Mutations in a minibinder against Sphingopyxis polyhydroxyalkanoic acid synthase

The target was polyhydroxyalkanoic acid synthase from Sphingopyxis.

Target sequence: MPSVRIAHDLPRAEVRRRMAARADDLVKLIPGGLGRVEHRWEHEDRMDFVIHAMGHSIASTAMVEDAALVIDFDLPAGLGFVRPMIEGIIRQAGDKLLLEKR

Starting binder sequence: PSEDLRGAIRFAREVARRVAEEGPKLAELGEAAIRALEAGTAEAQRELLEILERYRDRLDERERPPYRFLRKLAREVLRMLEEEEEEERAA

Backbone model:
């Protein structure tokens, strides 16, 4: 299962706060409005989300750790060729979330 | 063009580049997709879909998933271009 690890130097509570504040904006991470996102907190340090696009559903988790935000995502069979592209999108989004000053 | 259409075209270009790396027949299709996206018209996307249809039964198993993804994406981009061109004529 592909995974992206995004380092941070924030308290977990601050990471959780930023994720909660931006949870409804997850759909904006999908290029061109080509899909939908559903999300829920499974527990305080884990958000599960599903991206629905072009007939595919990508199940994902974001896990808050002391020094990193770890995103796992489950690519459907045959979509391995776009994995680096999706990893890049996730990293850019996470960097924006976690490395902004405040 | 709308922010959504511009974003979809950028995404589709990157997908087409990666599809082109998956095999020699897919290289032709990815290059055709890039040319159609550069034109940025519904007509160019319809022509692309005709090209894609010619390959439907000529791909091996490894080539089918990238081909299907590119085809679905081409249809979505076509729909968006048709909507924007229709709105432009009505305005």
């Amino acid at each position: 299962m592909p995974s992206v690890r995004i380092a941070h130097d924030l308290p977990r509570a601050e990471v959780r706060r930023r994720m909660a504040a931006r949870a409804d904006d997850l759909v904006k991470l999908i290029p061109g409005g080509l899909g939908r996102v559903e999300h829920r907190w499974e527990h305080e340090d884990r958000m599960d989300f599903v991206i629905h696009a072009m007939g595919h559903s990508i199940a994902s988790t974001a896990m808050v750790e002391d020094a990193a935000l770890v995103i796992d995502f489950d690519l459907p069979a045959g979509l391995g060729f776009v994995r680096p592209m999706i990893e890049g999108i996730i990293r850019q989004a996470g960097d924006k979330l976690l490395l902004e000053k405040r | 063009p709308s922010e959504d259409l511009r974003g979809a075209i950028r995404f589709a270009r990157e997908v087409a580049r990666r599809v082109a790396e998956e095999g020699p027949k897919l290289a032709e299709l990815g290059e055709a997709a890039i040319r159609a996206l550069e034109a940025g018209t519904a007509e160019a996307q319809r022509e692309l879909l005709e090209i894609l249809e010619r390959y439907r039964d000529r791909l091996d198993e490894r080539e089918r998933p990238p081909y299907r993804f590119l085809r679905k994406l081409a249809r979505e981009v076509l729909r968006m271009l048709e909507e924007e061109e229709e709105e432009e004529r009505a305005a």

All structures and binding outcomes described here were computed predictions, and none was measured.

The first mutant had threonine in place of Glu14, in the binder's first helix, and its predicted affinity was lower than that of the starting baseline. Both side chains lay against target Met85, so the contacts did not explain the drop. Threonine branches close to the backbone and may have suited the helix less well.

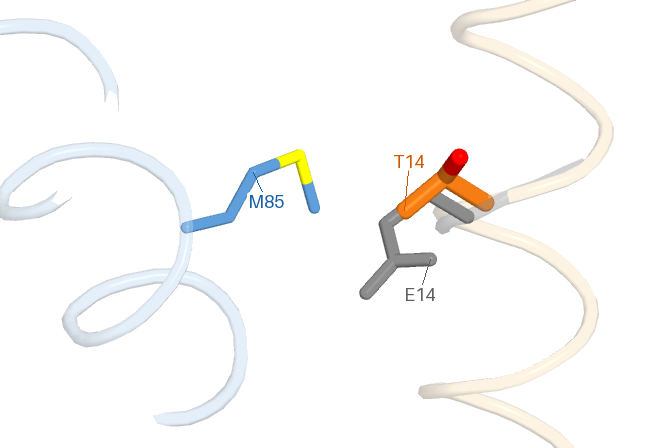
Threonine in place of binder Glu14 beside target Met85, with the old side chain gray, the new one orange and the target blue. Here and below, any dashes link polar atoms that lie close in one sampled model; the discussion ignores those that don't recur across predictions.

Serine in place of Glu21, glycine in place of Pro65 and valine in place of Pro66 were together predicted to be harmful. Position 21 had no steady contact either way. In the fourth helix, Gly65 only grazed target Gly78, where proline had rested, while Val66 kept the contact with target Phe81 and binder Val15 joined it. Removing two rigid prolines may have loosened this end of the helix.

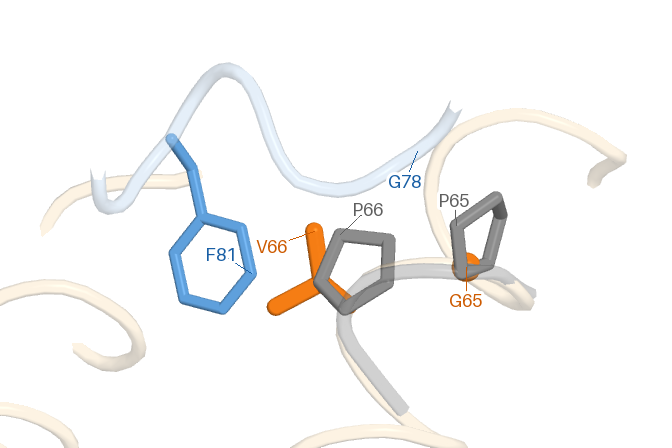
Glycine and valine in place of binder Pro65 and Pro66, with target Gly78 and Phe81.

With serine in place of Leu73, in the fourth helix, the design was expected to be a weaker binder. Serine still reached target Met54, and binder Phe69 added a contact with target Val82. A small polar side chain probably covered the greasy methionine less well than leucine had.

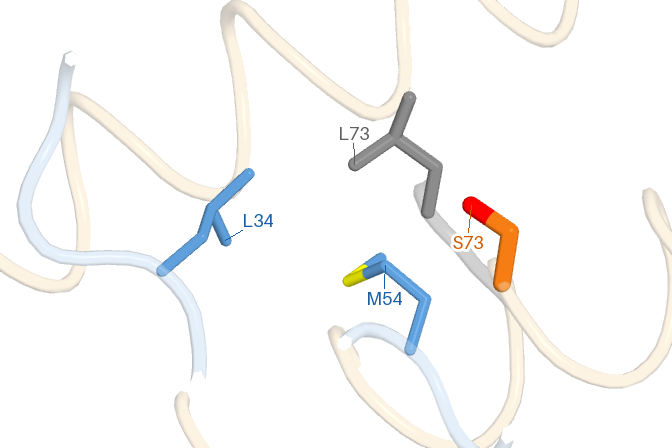
Serine in place of binder Leu73, with target Leu34 and Met54.

The next mutant combined valine in place of Gly7, tyrosine in place of Arg18 and lysine in place of Glu22, all in the first helix. Predicted affinity was far lower. In the baseline, Gly7 had brushed target Pro31 and Gly32, Arg18 had covered target Phe81 and Met85, and Glu22 had touched that same phenylalanine. The mutant could not be placed reliably on the target, leaving the cause unresolved.

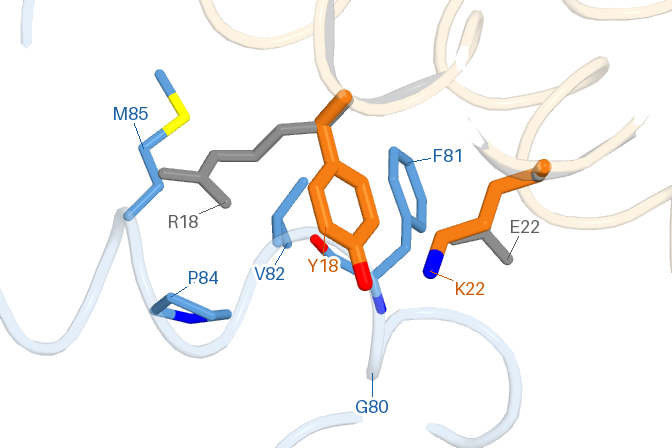
Tyrosine and lysine in place of binder Arg18 and Glu22, laid onto the baseline pose near target Phe81, Pro84 and Met85.

Tyrosine in place of Pro66, on its own, was predicted to be very harmful. Proline had sat against the ring of target Phe81, and no trustworthy bound arrangement emerged for the mutant. The site may need proline's compact shape or its restraint on the backbone.

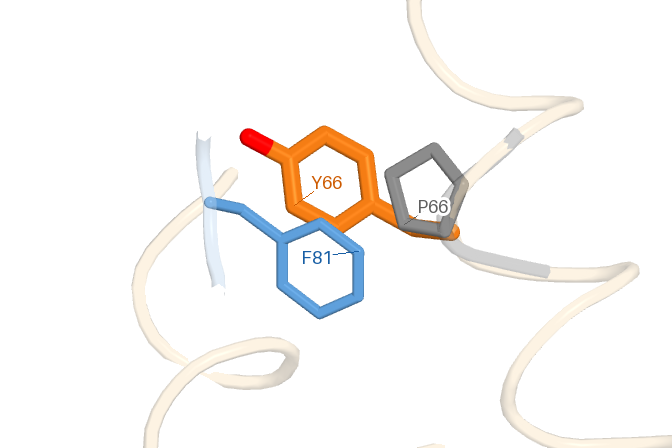
Tyrosine in place of binder Pro66, laid onto the baseline pose beside target Phe81.

Aspartate in place of Gly7, arginine in place of Glu76 and phenylalanine in place of binder Leu81 gave higher predicted affinity. Asp7 settled against target Pro31, which glycine had only skimmed. In the fourth helix, Arg76 lay on target Leu34, whereas glutamate had scarcely reached it or target Met54. Binder position 81 stayed off the interface. Binder Phe11 also gained target Ile89, and binder Met80 gained target Gly32. Fuller coverage of the target's Pro31 to Leu34 loop was a plausible cause, though no mutation was isolated. All three entered the baseline.

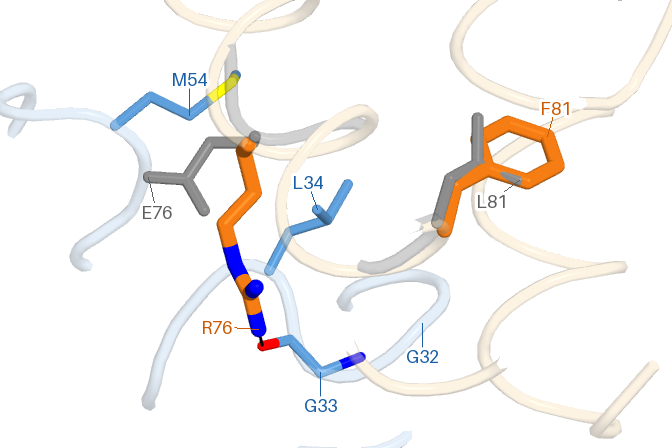
Arginine and phenylalanine in place of binder Glu76 and Leu81, with target Gly32, Gly33, Leu34 and Met54.

Alanine in place of Glu22 was predicted to be harmful. Glutamate had leaned on target Phe81, while alanine made no lasting contact. This suggested that the position needed enough length to reach the ring.

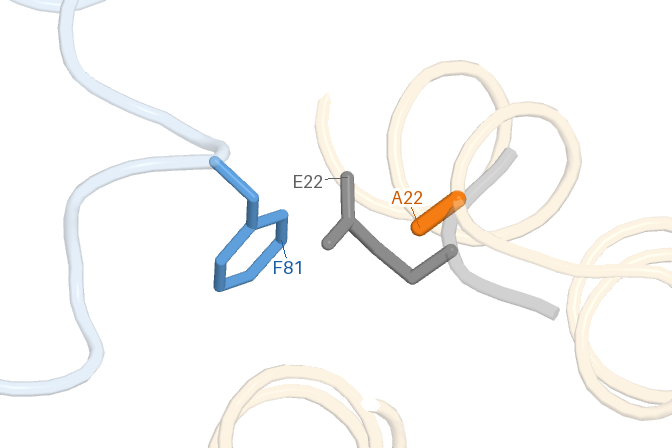
Alanine in place of binder Glu22, with target Phe81.

A mutant with glutamine in place of Asp4, valine in place of Asp7 and tyrosine in place of Arg18 was expected to bind more weakly. These first-helix positions kept their target partners: Gly32 for position 4, Pro31 for position 7, and Phe81, Pro84 and Met85 for position 18. Binder Leu73 gained target Leu34 as binder Met80 left target Gly32. Such modest shifts offered no clear explanation.

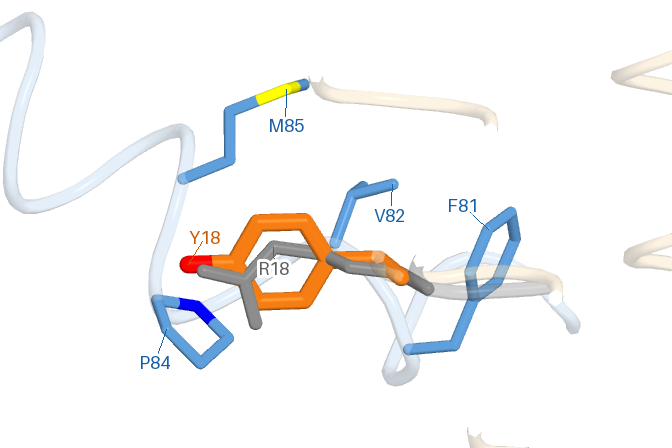
Tyrosine in place of binder Arg18, with target Phe81, Val82, Pro84 and Met85.

Lysine in place of Arg18 lowered predicted affinity sharply. Arginine had spanned Phe81, Pro84 and Met85 on the target helix, but lysine held only Phe81. Again binder Leu73 picked up target Leu34 and binder Met80 lost target Gly32. Since the positive charge was preserved, arginine's reach and broad, flat tip were probably what mattered.

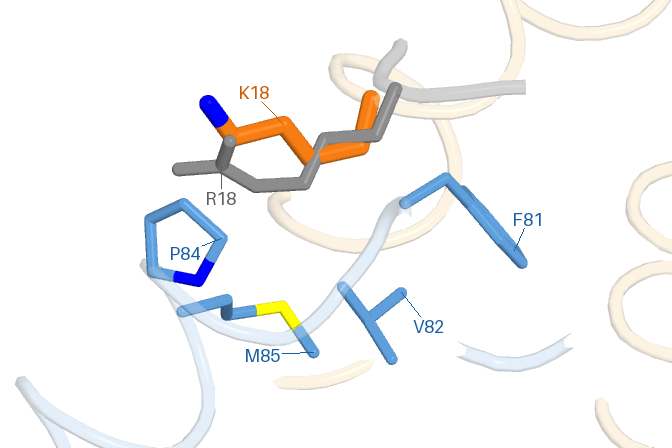
Lysine in place of binder Arg18, with target Phe81, Val82, Pro84 and Met85.

Methionine in place of Ala8, asparagine in place of Phe11 and phenylalanine in place of Leu73 were jointly predicted to be very harmful. From the first helix, Phe11 had bridged target Pro31, Leu34, Met85 and Ile89, whereas asparagine made only glancing contacts. Met8 reached target Met54, unlike the alanine hovering near target Gly32 and Leu34, and Phe73 stayed on Met54. Binder Phe69 gained target Val82, but binder Asp4 and Arg18 lost target Gly32 and Met85, respectively. Taking an aromatic ring out of a hydrophobic patch was a likely cause, although it was not tested alone.

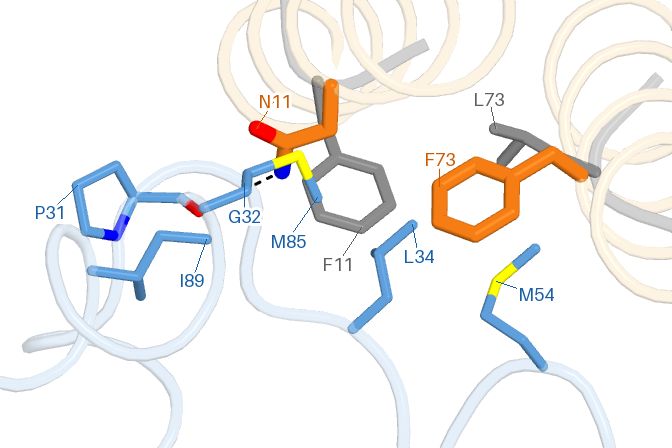
Asparagine and phenylalanine in place of binder Phe11 and Leu73, with target Pro31, Leu34, Met54, Met85 and Ile89.

With glutamine in place of Glu22, arginine in place of Glu43 and arginine in place of Glu87, the design was expected to be a stronger binder. Gln22 met target Phe81 as glutamate had, and positions 43 and 87, in the third and fourth helices, had no stable contact before or after. Binder Ala8 and Leu73 both gained target Leu34, while binder Met80 lost target Gly32. The binder's more positive charge may have contributed, but contacts at the mutated sites did not explain the gain. This mutant became the baseline.

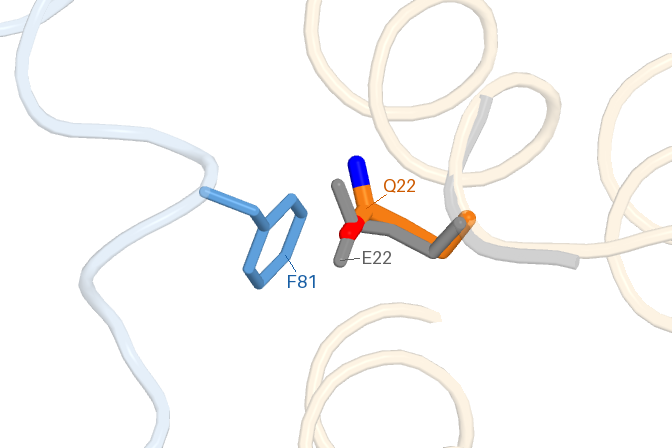
Glutamine in place of binder Glu22, with target Phe81.

Proline in place of Asp7, histidine in place of Glu21 and tyrosine in place of Gln22 left predicted affinity much lower. Pro7 still touched target Pro31, Tyr22 still touched target Phe81, and position 21 remained without a partner. However, binder Asp4 lost target Gly32 and binder Leu73 lost target Leu34. Proline cannot donate a backbone hydrogen bond and may have distorted the first helix, though its effect could not be separated from the others.

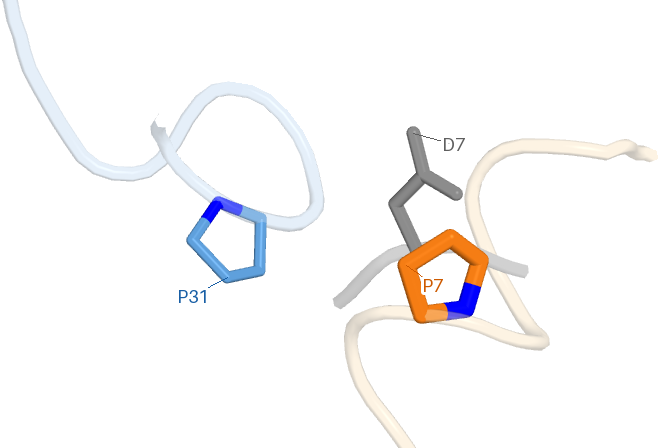
Proline in place of binder Asp7, with target Pro31.

Another mutant carried arginine in place of Ala8, valine in place of Pro65 and lysine in place of Arg76, and was expected to be a far weaker binder. Arg8 traded alanine's contact with target Leu34 for packing and a backbone hydrogen bond at target Gly32. Val65 stayed on target Gly78. Lys76 touched target Leu34 and Met54 but lacked arginine's hydrogen bond to the backbone of target Gly33. Binder Asp4 and Asp7 came away from target Gly32 and Pro31, suggesting a disturbed fit along that loop.

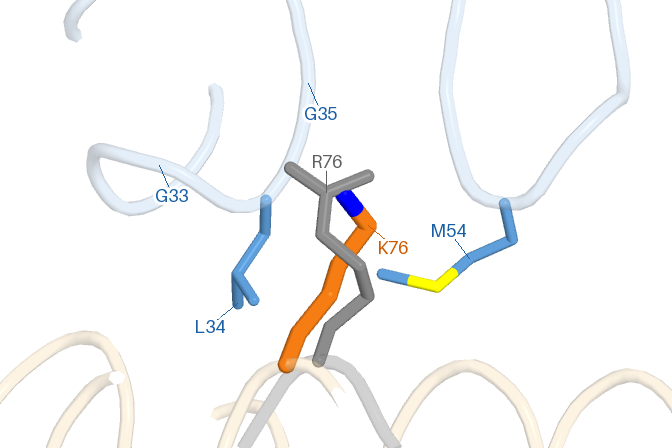
Lysine in place of binder Arg76, with target Gly33, Leu34, Gly35 and Met54.

Serine in place of Asp4, glycine in place of Ala8 and valine in place of Glu14 were predicted to be very harmful as a set. Ser4 hydrogen-bonded to the backbone of target Gly32, which aspartate had simply touched, and binder Met80 regained that glycine. Val14 kept target Met85, but Gly8 gave up target Leu34 and only skirted the nearby loop. Glycine and valine both favor helices less than the residues they replaced, so a less stable first helix may have compounded the lost contact.

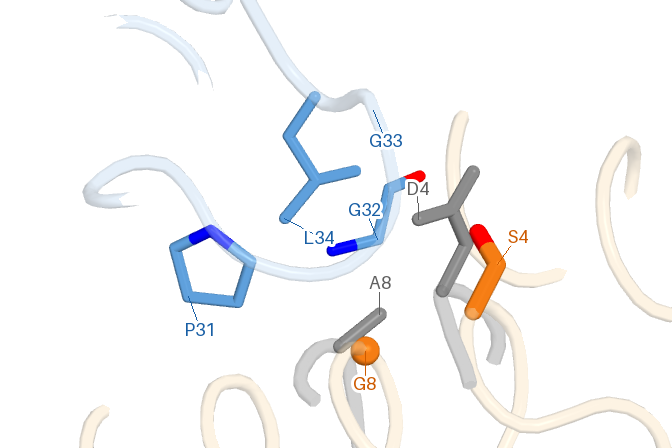
Serine and glycine in place of binder Asp4 and Ala8, with target Pro31 through Leu34.

In the fourth helix, tyrosine in place of Pro66, histidine in place of Phe69 and tryptophan in place of Leu73 gave far lower predicted affinity. Phe69 had nestled among target Met54, His56, Leu79 and Phe81, flanked by binder Pro66 on target Phe81 and binder Leu73 on target Leu34 and Met54. The mutant's placement was too uncertain to read new contacts. Tyr66 alone had already been very unfavorable, so little could be concluded about the other two mutations.

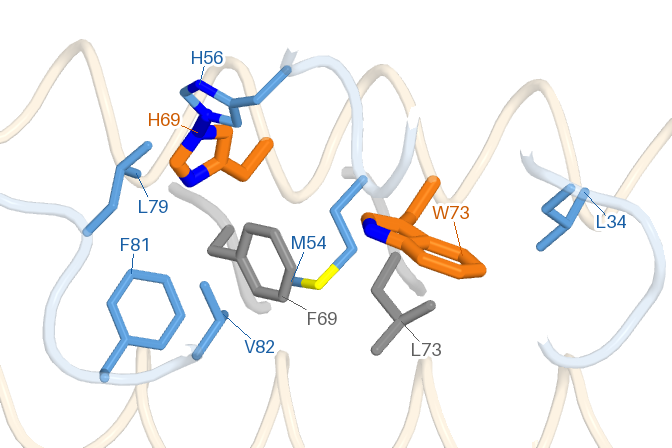
Histidine and tryptophan in place of binder Phe69 and Leu73, with target Leu34, Met54, His56, Leu79 and Phe81.

Arginine in place of Lys72, also in the fourth helix, was predicted to be helpful. The baseline lysine had only rested on target Met54, while arginine kept that contact and hydrogen-bonded to its backbone. Binder Phe11 gained the same methionine. Lysine had made such a bond in the starting design, so arginine's longer reach and extra donors may have made it easier to maintain. The mutation joined the baseline.

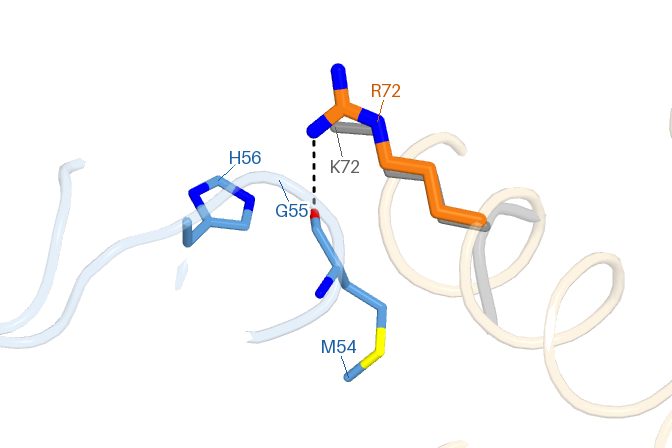
Arginine in place of binder Lys72, with target Met54, Gly55 and His56.

With glutamate in place of Ala8, lysine in place of Arg72 and glutamine in place of Met80, the design was expected to bind much more weakly. Glu8 exchanged target Leu34 for a hydrogen bond to the backbone of target Gly32. Lys72 touched target Met54 without bonding to it, and Gln80 merely grazed target Gly32, where methionine had covered target Gly33 and Leu34. Binder Arg76 gained target Leu34 and a backbone hydrogen bond at target Pro31, but binder Asp7 lost that proline and binder Phe11 lost target Leu34 and Met54. The new hydrogen bonds apparently could not offset these losses.

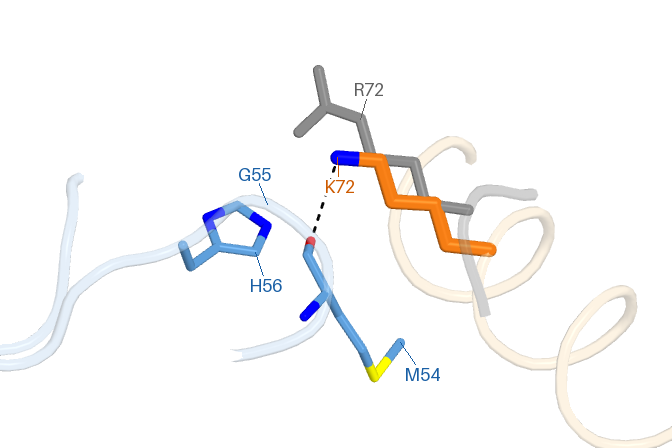
Lysine in place of binder Arg72, with target Met54, Gly55 and His56.

The best design carried Asp7, Gln22, Arg43, Arg72, Arg76, Phe81 and Arg87 as its binder mutations. Its predicted affinity was far higher than the starting design's, and its interface was modelled with confidence.

Final binder sequence: PSEDLRDAIRFAREVARRVAEQGPKLAELGEAAIRALEAGTARAQRELLEILERYRDRLDERERPPYRFLRRLARRVLRMFEEEEERERAA

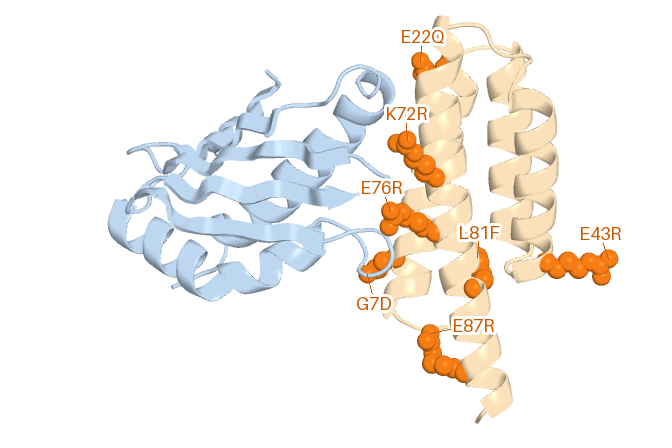
The whole final complex, with the target pale blue, the binder pale orange and side chains that differ from the start as orange spheres.

Overall, the predictions favored a hydrophobic center built from the binder's first and fourth helices. Binder Phe11 bridged target Pro31, Leu34, Met54, Met85 and Ile89, binder Phe69 sat among target Met54, His56, Leu79 and Phe81, and binder Leu73 covered target Leu34 and Met54. The binder's compact Val15, Val19, Pro65 and Pro66 extended this surface over target Met85, Phe81 and Gly78. Around it, single mutations supported long polar side chains: arginine over lysine at 18 and 72, glutamate over threonine at 14, and more reach than alanine at 22. Along the target's Pro31 to Leu34 loop, the favored binder residues were Asp4, Asp7, Ala8, Arg76 and Met80, though that evidence came only from combined mutations.

The predictions disfavored tyrosine at binder position 66 and serine at 73. With less certainty, they also argued against a small polar residue at 11, new helix-weakening residues in the first helix, and replacing Ala8. Every mutant that changed that alanine had much lower predicted affinity, always alongside other mutations, even when it gained a hydrogen bond to the target loop.